Design review of a minibinder against an Oceanirhabdus DUF1659 domain-containing protein

Target sequence: MAVTNTRVDSDLIVTVKVGTKPSGADDLRNFKFAKLKIDATDEAVYAVGAKIASVLPYQLKAVQRVNDNMLISE

Starting binder sequence, 89 residues: SRRIRRLIRELYRLLRHLPPRLRRRQMRIVRAAAELLEAAKAVIEPVTEEEAEAEAEEEDGEISIYAILLKEGRRLRRRIRRLIRRYGQ

The two are predicted to dock like this:
């Protein structure tokens, strides 16, 4: 076994539309929520992201999960 | 999350003073907040309320879900109290 991959951190980013730029493009804001449980499923994480958007007065545009991985050679 | 659970319970108590149609409308919002709190516990590592407040103050792009729930819950409490004054039984 040459290299293993271990997920060591996970963050949730919820992107919402807060307005429209003069160009006509969406004006977006990101909300970052750190320290997701490594073993939380993507389905559960998405559900939380959608619920966060539902309590905000903004339209949901994206839910992202950003993971940090540690690569170890043995 | 102790303060948030207490706040949610207070919101449910206040709803009793609203006419049925307004009560049902506000109940859906309170229920959504309670469901978010429970869903968040399943996916986010636990932090103390003190740690959550410190994180919110230190980084603009990093926000605690518990801070959002507390802020929106207090806003909803003020709104329900105004509705009770205007339409309450």
């Amino acid at each position: 076994m040459a290299v293993t991959n271990t997920r060591v951190d996970s963050d949730l980013i919820v992107t919402v539309k807060v307005g429209t730029k003069p160009s006509g493009a969406d004006d977006l804001r990101n909300f970052k929520f750190a320290k997701l449980k490594i073993d939380a499923t993507d389905e559960a994480v998405y559900a939380v992201g959608a619920k966060i958007a539902s309590v905000l007065p903004y339209q949901l545009k994206a839910v992202q999960r950003v993971n940090d991985n540690m690569l170890i050679s043995e | 999350s102790r303060r948030i659970r207490r706040l949610i319970r207070e919101l449910y108590r206040l709803l009793r003073h609203l006419p049925p149609r307004l009560r049902r409308r506000q109940m859906r919002i309170v229920r959504a907040a309670a469901e978010l709190l429970e869903a968040a516990k399943a996916v986010i590592e636990p932090v103390t309320e003190e740690e959550a407040e410190a994180e919110a103050e230190e980084e603009d792009g990093e926000i605690s879900i518990y801070a959002i729930l507390l802020k929106e819950g207090r806003r909803l409490r003020r709104r329900i109290r105004r509705l009770i004054r205007r339409y309450g039984q």

The site on the DUF1659 protein comprised a strand and loop running from Lys32 to Ala40, and a helix face bearing Ala44, Val48, Lys51, Ile52 and Val55. The starting binder met it with its second and fourth helices and with loop residues between them. All structures were modeled, and the effects on binding are computed estimates that have not been tested experimentally. Each variant was compared with the parent sequence, meaning the best design up to that point.

With Glu35 to Asp and Ala39 to Leu, both in the binder's second helix, the predicted interaction was essentially unaffected. Asp35 formed a salt bridge with target Lys51, which the glutamate had only grazed, and Leu39 rested against the same lysine as the alanine had. An exposed charge pair may gain little in competition with water. Neither mutation was kept.

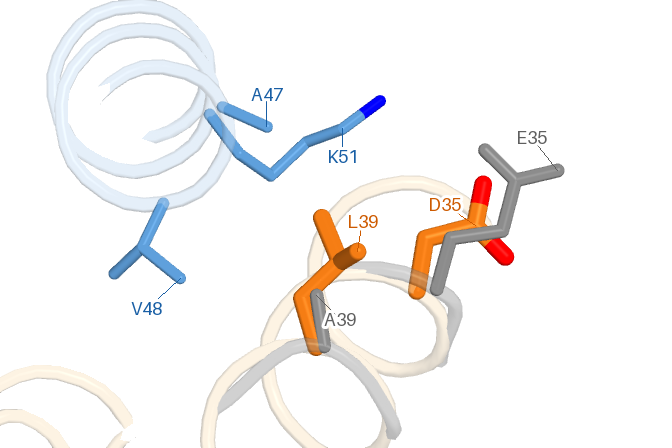
Glu35 to Asp and Ala39 to Leu near target Ala47, Val48 and Lys51, with old side chains gray, new ones orange and target residues blue. Throughout, dashed lines are the polar contacts of just the one model drawn; the text goes by what most predictions agree on, which may be fewer bonds.

Gly61 to Trp, in a binder loop, was predicted to be neutral for affinity. The glycine had lain at the fringe of target Lys32, whereas the tryptophan leaned on target Asn30. That polar neighbor probably offered the large ring little burial, and the glycine stayed.

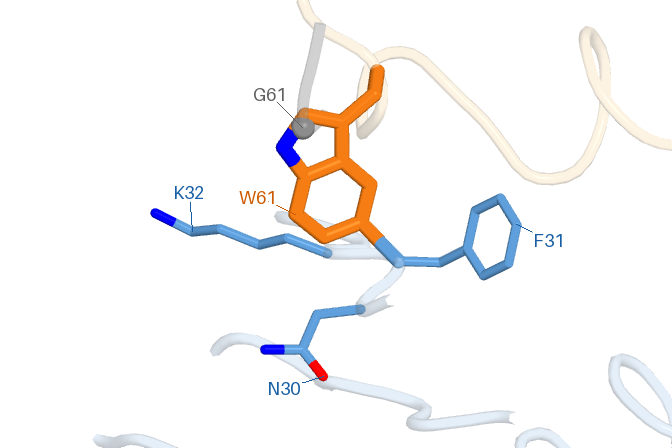
Gly61 to Trp beside target Asn30, Phe31 and Lys32.

The variant carrying Leu36 to Asp and Glu62 to Leu underperformed the parent sequence in the predictions. Binder Leu36 had reached from the second helix to target Lys51, Ile52 and Val55, while loop residue Glu62 only brushed target Lys32 and Ala34. The variant could not be placed reliably on the target. Putting a carboxylate against a hydrophobic patch was a likely cost, although the two mutations were not separated.

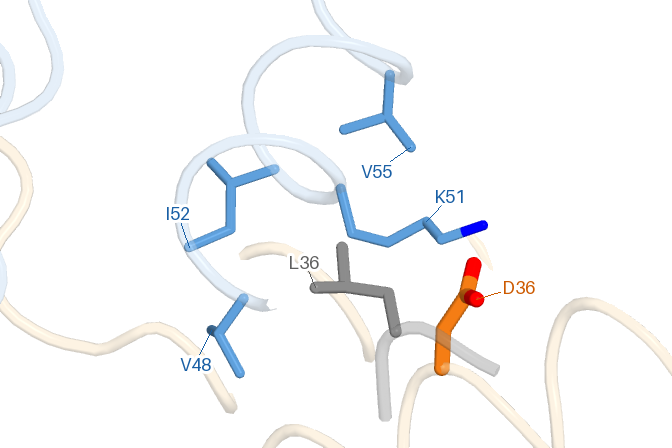
Leu36 to Asp with target Val48, Lys51, Ile52 and Val55.

For Val43 to Lys, the computed binding call was a loss. At the end of the binder's second helix, the valine had nestled among target Ala40, Ala44 and Val48 while its backbone hydrogen-bonded to that of target Lys37. No dependable bound structure emerged for the variant, but a long, charged side chain seemed poorly suited to this small nonpolar recess.

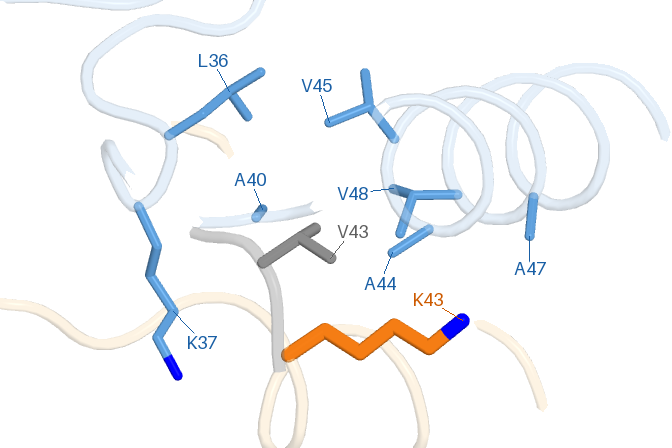
Val43 to Lys among target Lys37, Ala40, Ala44 and Val48.

Given Glu45 to Tyr and Ile65 to Met, modeled binding stayed level. In the binder loop, Tyr45 touched target Leu36 and Lys37 but lacked the glutamate's backbone hydrogen bond to target Lys35. In the fourth helix, Met65 remained on target Phe33 and exchanged target Ile52 for Val48. Binder Val43 also reached target Val45. These changes looked like an even trade, and the parent sequence was retained.

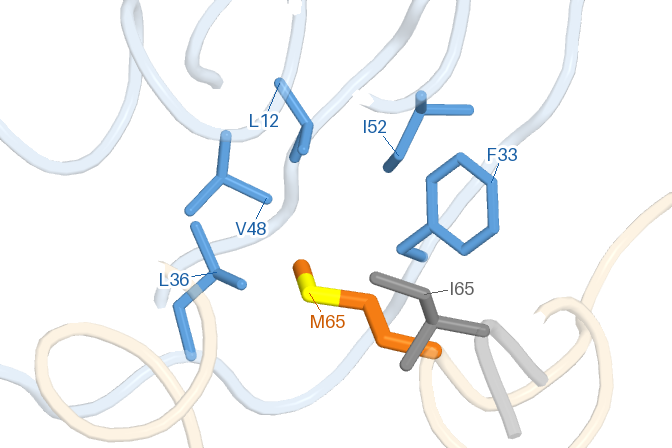
Ile65 to Met near target Phe33, Val48 and Ile52.

Val43 to Leu was a predicted regression from the parent sequence. The model gave no trustworthy placement to set beside the valine's fit against target Ala40, Ala44 and Val48. Since leucine is also nonpolar, hydrophobicity alone appeared insufficient here, and the recess may have required valine's shorter, beta-branched shape.

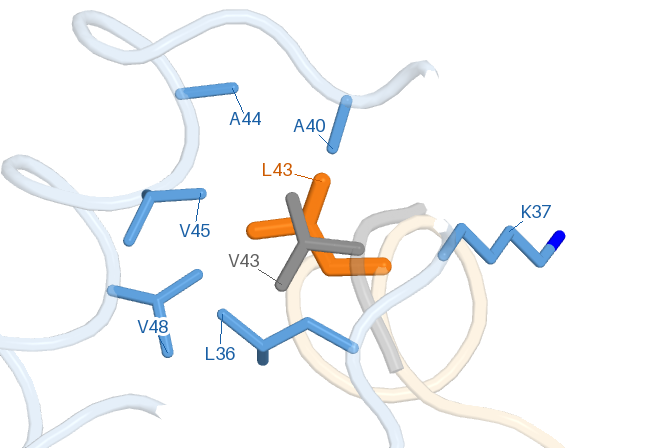
Val43 to Leu with target Ala40, Ala44, Val45 and Val48.

The modeled interaction suffered with Leu36 to Tyr and Ala39 to Trp. Both original binder residues had faced target Lys51, and the leucine also lay against target Ile52 and Val55. The variant's bound arrangement was uncertain. Two aromatic rings on neighboring helical turns may have crowded the target helix, but neither could be blamed individually.

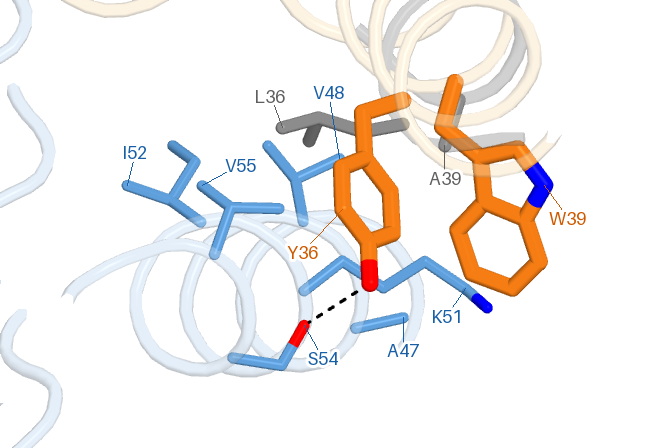
Leu36 to Tyr and Ala39 to Trp opposite target Val48, Lys51, Ile52 and Val55.

Ala42 to Lys combined with Val43 to Leu was expected to reduce affinity. Binder Ala42 had made only glancing contact with target Lys37, and the new contacts could not be read with confidence. The added lysine might have repelled that target residue, but Leu43 had already been unfavorable alone and could account for the result.

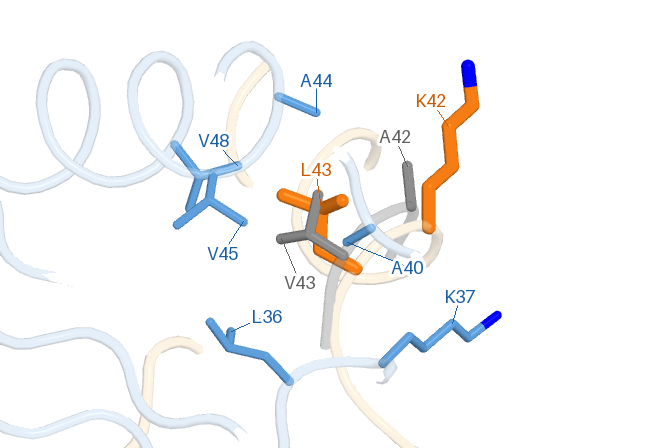
Ala42 to Lys and Val43 to Leu near target Lys37, Ala40, Ala44 and Val48.

Ile44 to Gln outperformed the parent sequence by a wide predicted margin. The isoleucine, in the loop after the binder's second helix, had merely skimmed target residues Ala34 through Lys37. Glutamine hydrogen-bonded to the backbone of target Ala34 and Lys35, suggesting that this stretch needed a polar partner for its exposed peptide groups. Elsewhere, binder Val43 gained target Val45 and binder Ile65 gained target Val48, while binder Ile63 left target Phe31. Gln44 was carried forward.

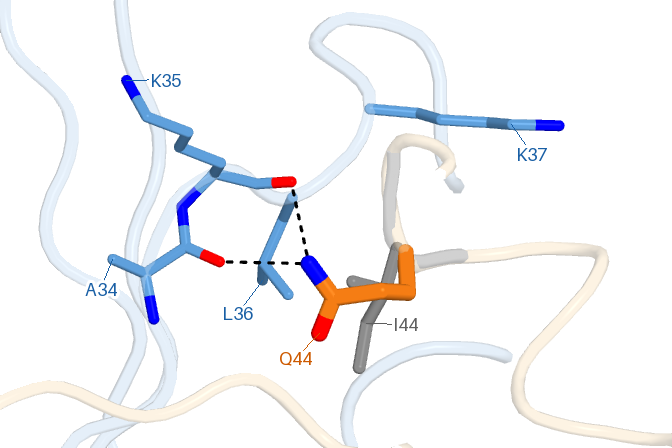
Ile44 to Gln alongside target Ala34, Lys35, Leu36 and Lys37.

The computed call for Ile68 to Phe was a large gain in binding. From the binder's fourth helix, isoleucine had reached only target Phe33. The phenyl ring spanned target Phe31, Phe33, Ile52, Val55 and Leu56, apparently filling a hydrophobic pocket between strand and helix. Binder Ile29 and Ala32 also settled against target Val55 and Ser54, respectively. A salt bridge from binder Glu62 to target Lys32 was lost, as was the contact of binder Ile65 with target Val48. Phe68 joined Gln44 in the parent sequence.

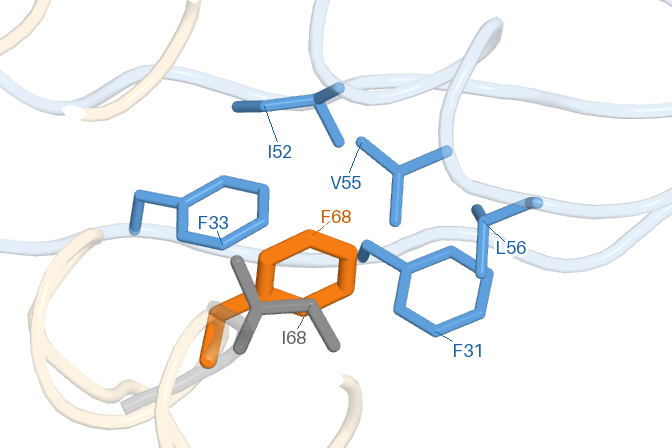
Ile68 to Phe with target Phe31, Phe33, Ile52, Val55 and Leu56.

With Val43 to Met and Phe68 to Val, predicted binding dropped sharply. No reliable complex was obtained, so the explanation rested on the old contacts. Methionine probably overfilled the recess by target Ala44 and Val48, while valine removed the ring that had bridged target Phe33 and Ile52. This variant did not show how the cost was divided.

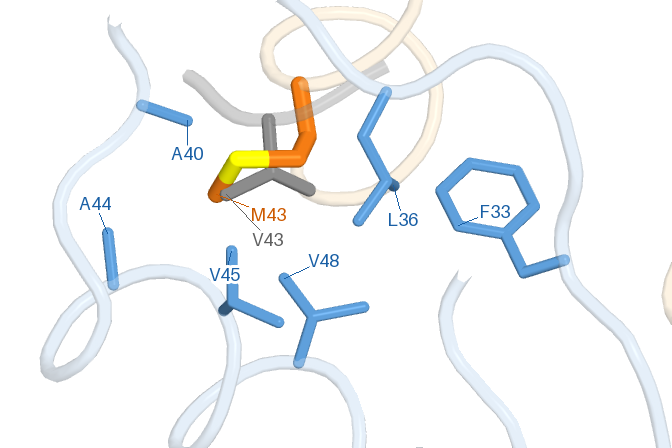
Val43 to Met among target Leu36, Ala40, Ala44, Val45 and Val48.

Ala42 to Ser with Gln44 to Arg was a large computed regression. Binder Ser42 remained peripheral, like the alanine. Arg44 kept a hydrogen bond to the backbone of target Ala34 but only rested against target Lys35, and binder Ile63 lost its backbone bond to target Ala34. Arginine is longer than glutamine and its side chain cannot accept a hydrogen bond, which made it the likelier cause, though it was not tried alone.

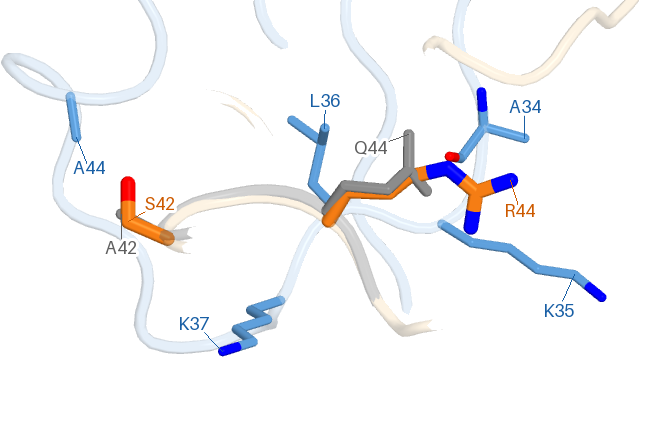
Ala42 to Ser and Gln44 to Arg near target Ala34, Lys35, Lys37 and Ala44.

The predicted interaction suffered greatly with Phe68 to Val alone. Of the target pocket, valine retained only Phe33. Binder Ile29 and Ala32 came away from the target helix, and binder Gln44 lost its bond to target Lys35. Binder Ile65 picked up target Val48 and Ile52, and binder Glu62 regained its salt bridge, but these evidently did not replace the ring.

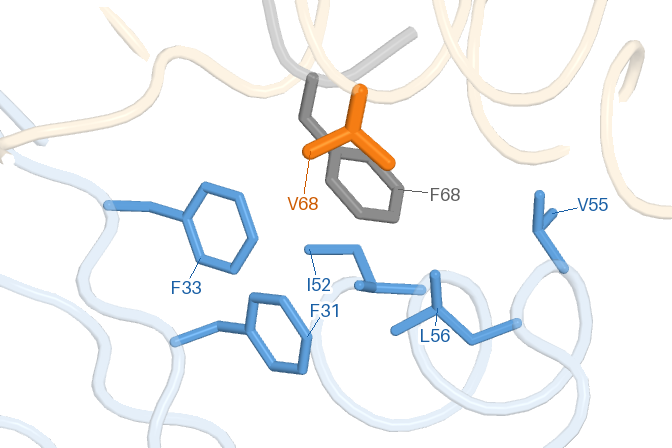
Phe68 to Val with target Phe31, Phe33, Ile52, Val55 and Leu56.

Ala42 to Lys together with Phe68 to Val was modeled as strongly affinity-reducing. Binder Lys42 hardly met target Lys37, and Val68 was left with only a faint contact to target Leu56. The supporting contacts of binder Ile29 and Ala32 disappeared again, along with the bond from Gln44 to target Lys35. Because Val68 alone had carried a large penalty, little could be concluded about the lysine.

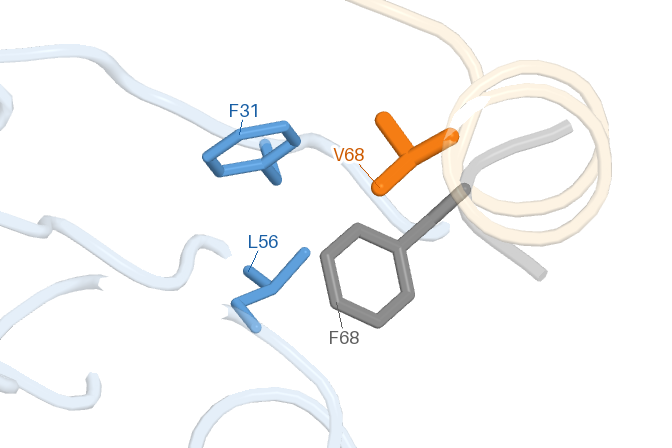
Phe68 to Val near target Phe31 and Leu56, with the old binder overlaid on the new pose.

The variant with Ile29 to Arg and Ile63 to Val roughly matched the parent sequence in predicted binding. In the binder's second helix, Arg29 replaced a nonpolar contact on target Val55 with a hydrogen bond to its backbone and a contact with target Pro57. In the loop, Val63 preserved the backbone bonds to target Lys32 and Ala34 and still lay on target Phe33. Pairing through the main chain plausibly explained why the smaller side chain was tolerated. Neither mutation was adopted.

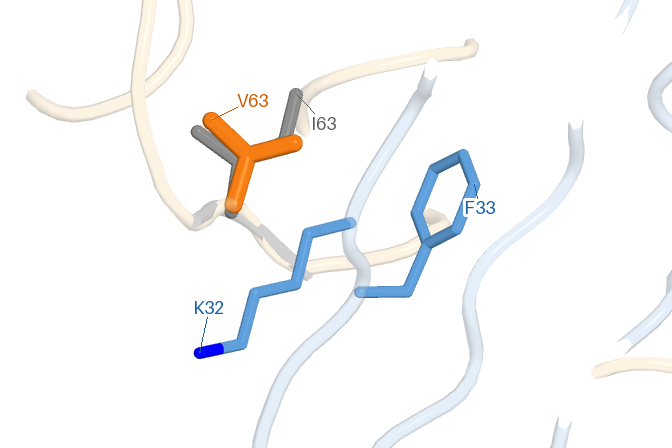
Ile63 to Val beside target Lys32 and Phe33.

For Val43 to Arg, the modeled call was a heavy loss of binding. Arginine held the backbone bond to target Lys37 and still touched target Ala44 and Val48, but gave up Ala40 and Val45. Its binder neighbors were disturbed too: Ala39 left target Lys51, Lys41 lost its backbone bond to target Lys37, and Gln44 lost its bond to target Lys35. Accommodating a bulky, charged residue seemed to loosen the whole segment.

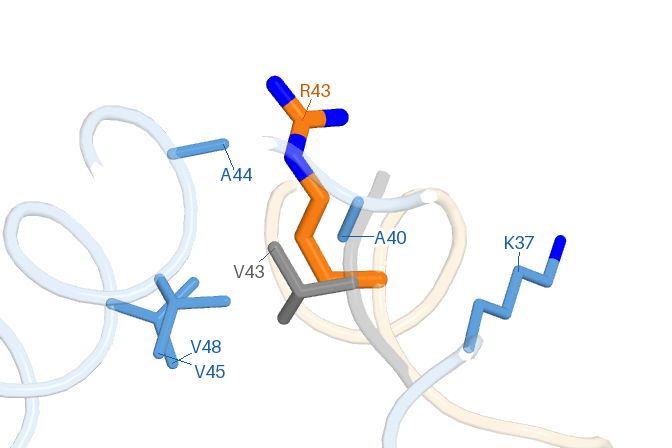
Val43 to Arg among target Lys37, Ala40, Ala44, Val45 and Val48.

Given Gln44 to Leu, expected binding dropped. Leucine lay against target Leu36 but could not reproduce the amide's hydrogen bonds to target Ala34 and Lys35. Other contacts shifted, including a new salt bridge from binder Glu58 to target Arg29 and a backbone bond from binder Gly61 to target Lys32, without making up the difference. Leucine and glutamine are similar in size, so the result pointed to hydrogen bonding as the value of Gln44.

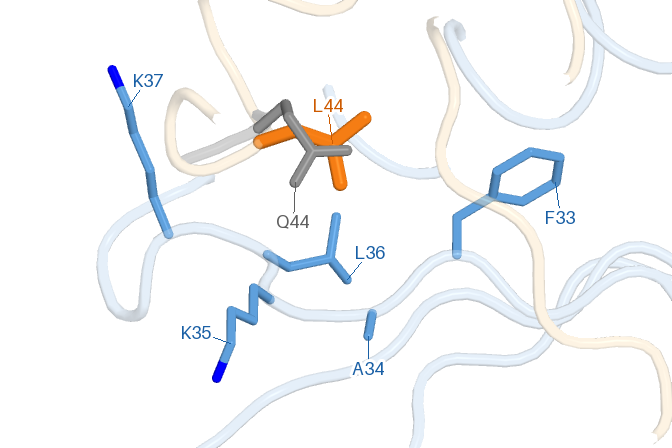
Gln44 to Leu alongside target Ala34, Lys35, Leu36 and Lys37.

Ala33 to Met with Ala39 to Met was a predicted improvement on the parent sequence. Both sat in the binder's second helix. Met33 made firm contact with target Val55, which alanine had scarcely reached, and Met39 extended beyond target Lys51 to Ala47 and Val48. Binder Ala32 lost target Ser54. The flexible, nonpolar side chains probably filled gaps between the helices, although the credit could not be split. Both were carried forward.

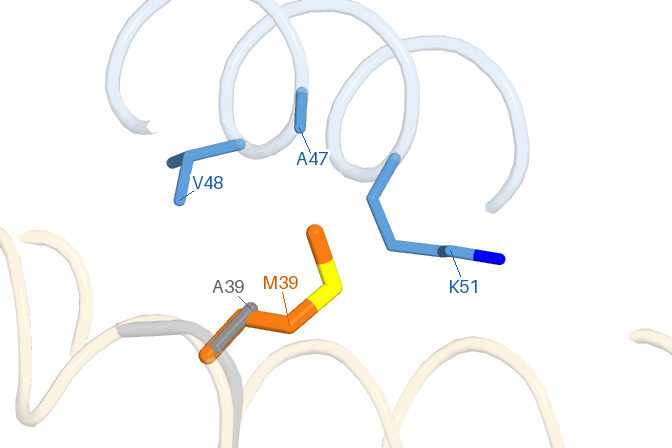
Ala39 to Met opposite target Ala47, Val48 and Lys51.

The computed interaction was largely unaffected by Ile63 to Val with Phe68 to Tyr. Binder Val63 again preserved the isoleucine's contacts. Tyr68 stayed against target Phe33, Ile52 and Leu56, touched Phe31 in place of Val55, and hydrogen-bonded to the backbone of Ile52. Binder Glu62 also formed a salt bridge with target Lys32. The new hydrogen bond may only have repaid the cost of burying a hydroxyl, and the parent sequence stood.

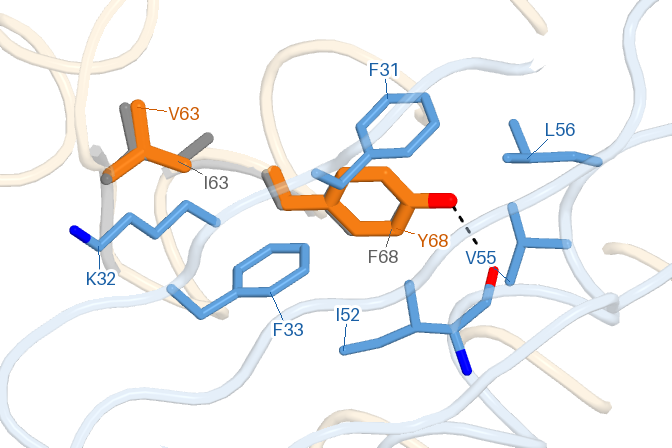
Ile63 to Val and Phe68 to Tyr with target Phe31, Lys32, Phe33, Ile52, Val55 and Leu56.

The best design overall combined Ala33 to Met, Ala39 to Met, Ile44 to Gln and Ile68 to Phe. It was predicted to bind far better than the start, and its interface was modeled with confidence.

Final binder sequence: SRRIRRLIRELYRLLRHLPPRLRRRQMRIVRAMAELLEMAKAVQEPVTEEEAEAEAEEEDGEISIYAFLLKEGRRLRRRIRRLIRRYGQ

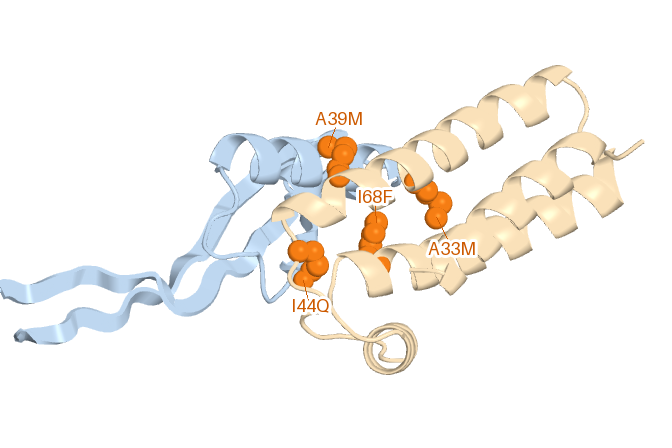
The final complex, with the target pale blue, the binder pale orange and side chains that differ from the start shown as orange spheres.

Against this target, the predictions favored an aromatic ring at binder position 68, in the pocket lined by target Phe33, Ile52, Val55 and Leu56, and a glutamine at position 44 to bond with the backbone of target Ala34 and Lys35. They also favored a compact valine at binder position 43, in the recess by target Ala44 and Val48. Along the target helix, the preferred binder surface was nonpolar, with Leu36 flanked by methionines at 33 and 39. Backbone hydrogen bonds from binder positions 41, 43, 45 and 63 tied the design to the target's strand and loop.

Binder positions 29, 35, 45, 61, 63 and 65 tolerated the mutations tried without predicted benefit, and extra salt bridges were no guarantee of improvement. The predictions argued against larger or charged residues at 43, small aliphatic residues at 68 and hydrophobic residues at 44. On the weaker evidence of paired mutations, they also argued against arginine at 44, aspartate at 36, and bulky aromatics at 36 and 39 together.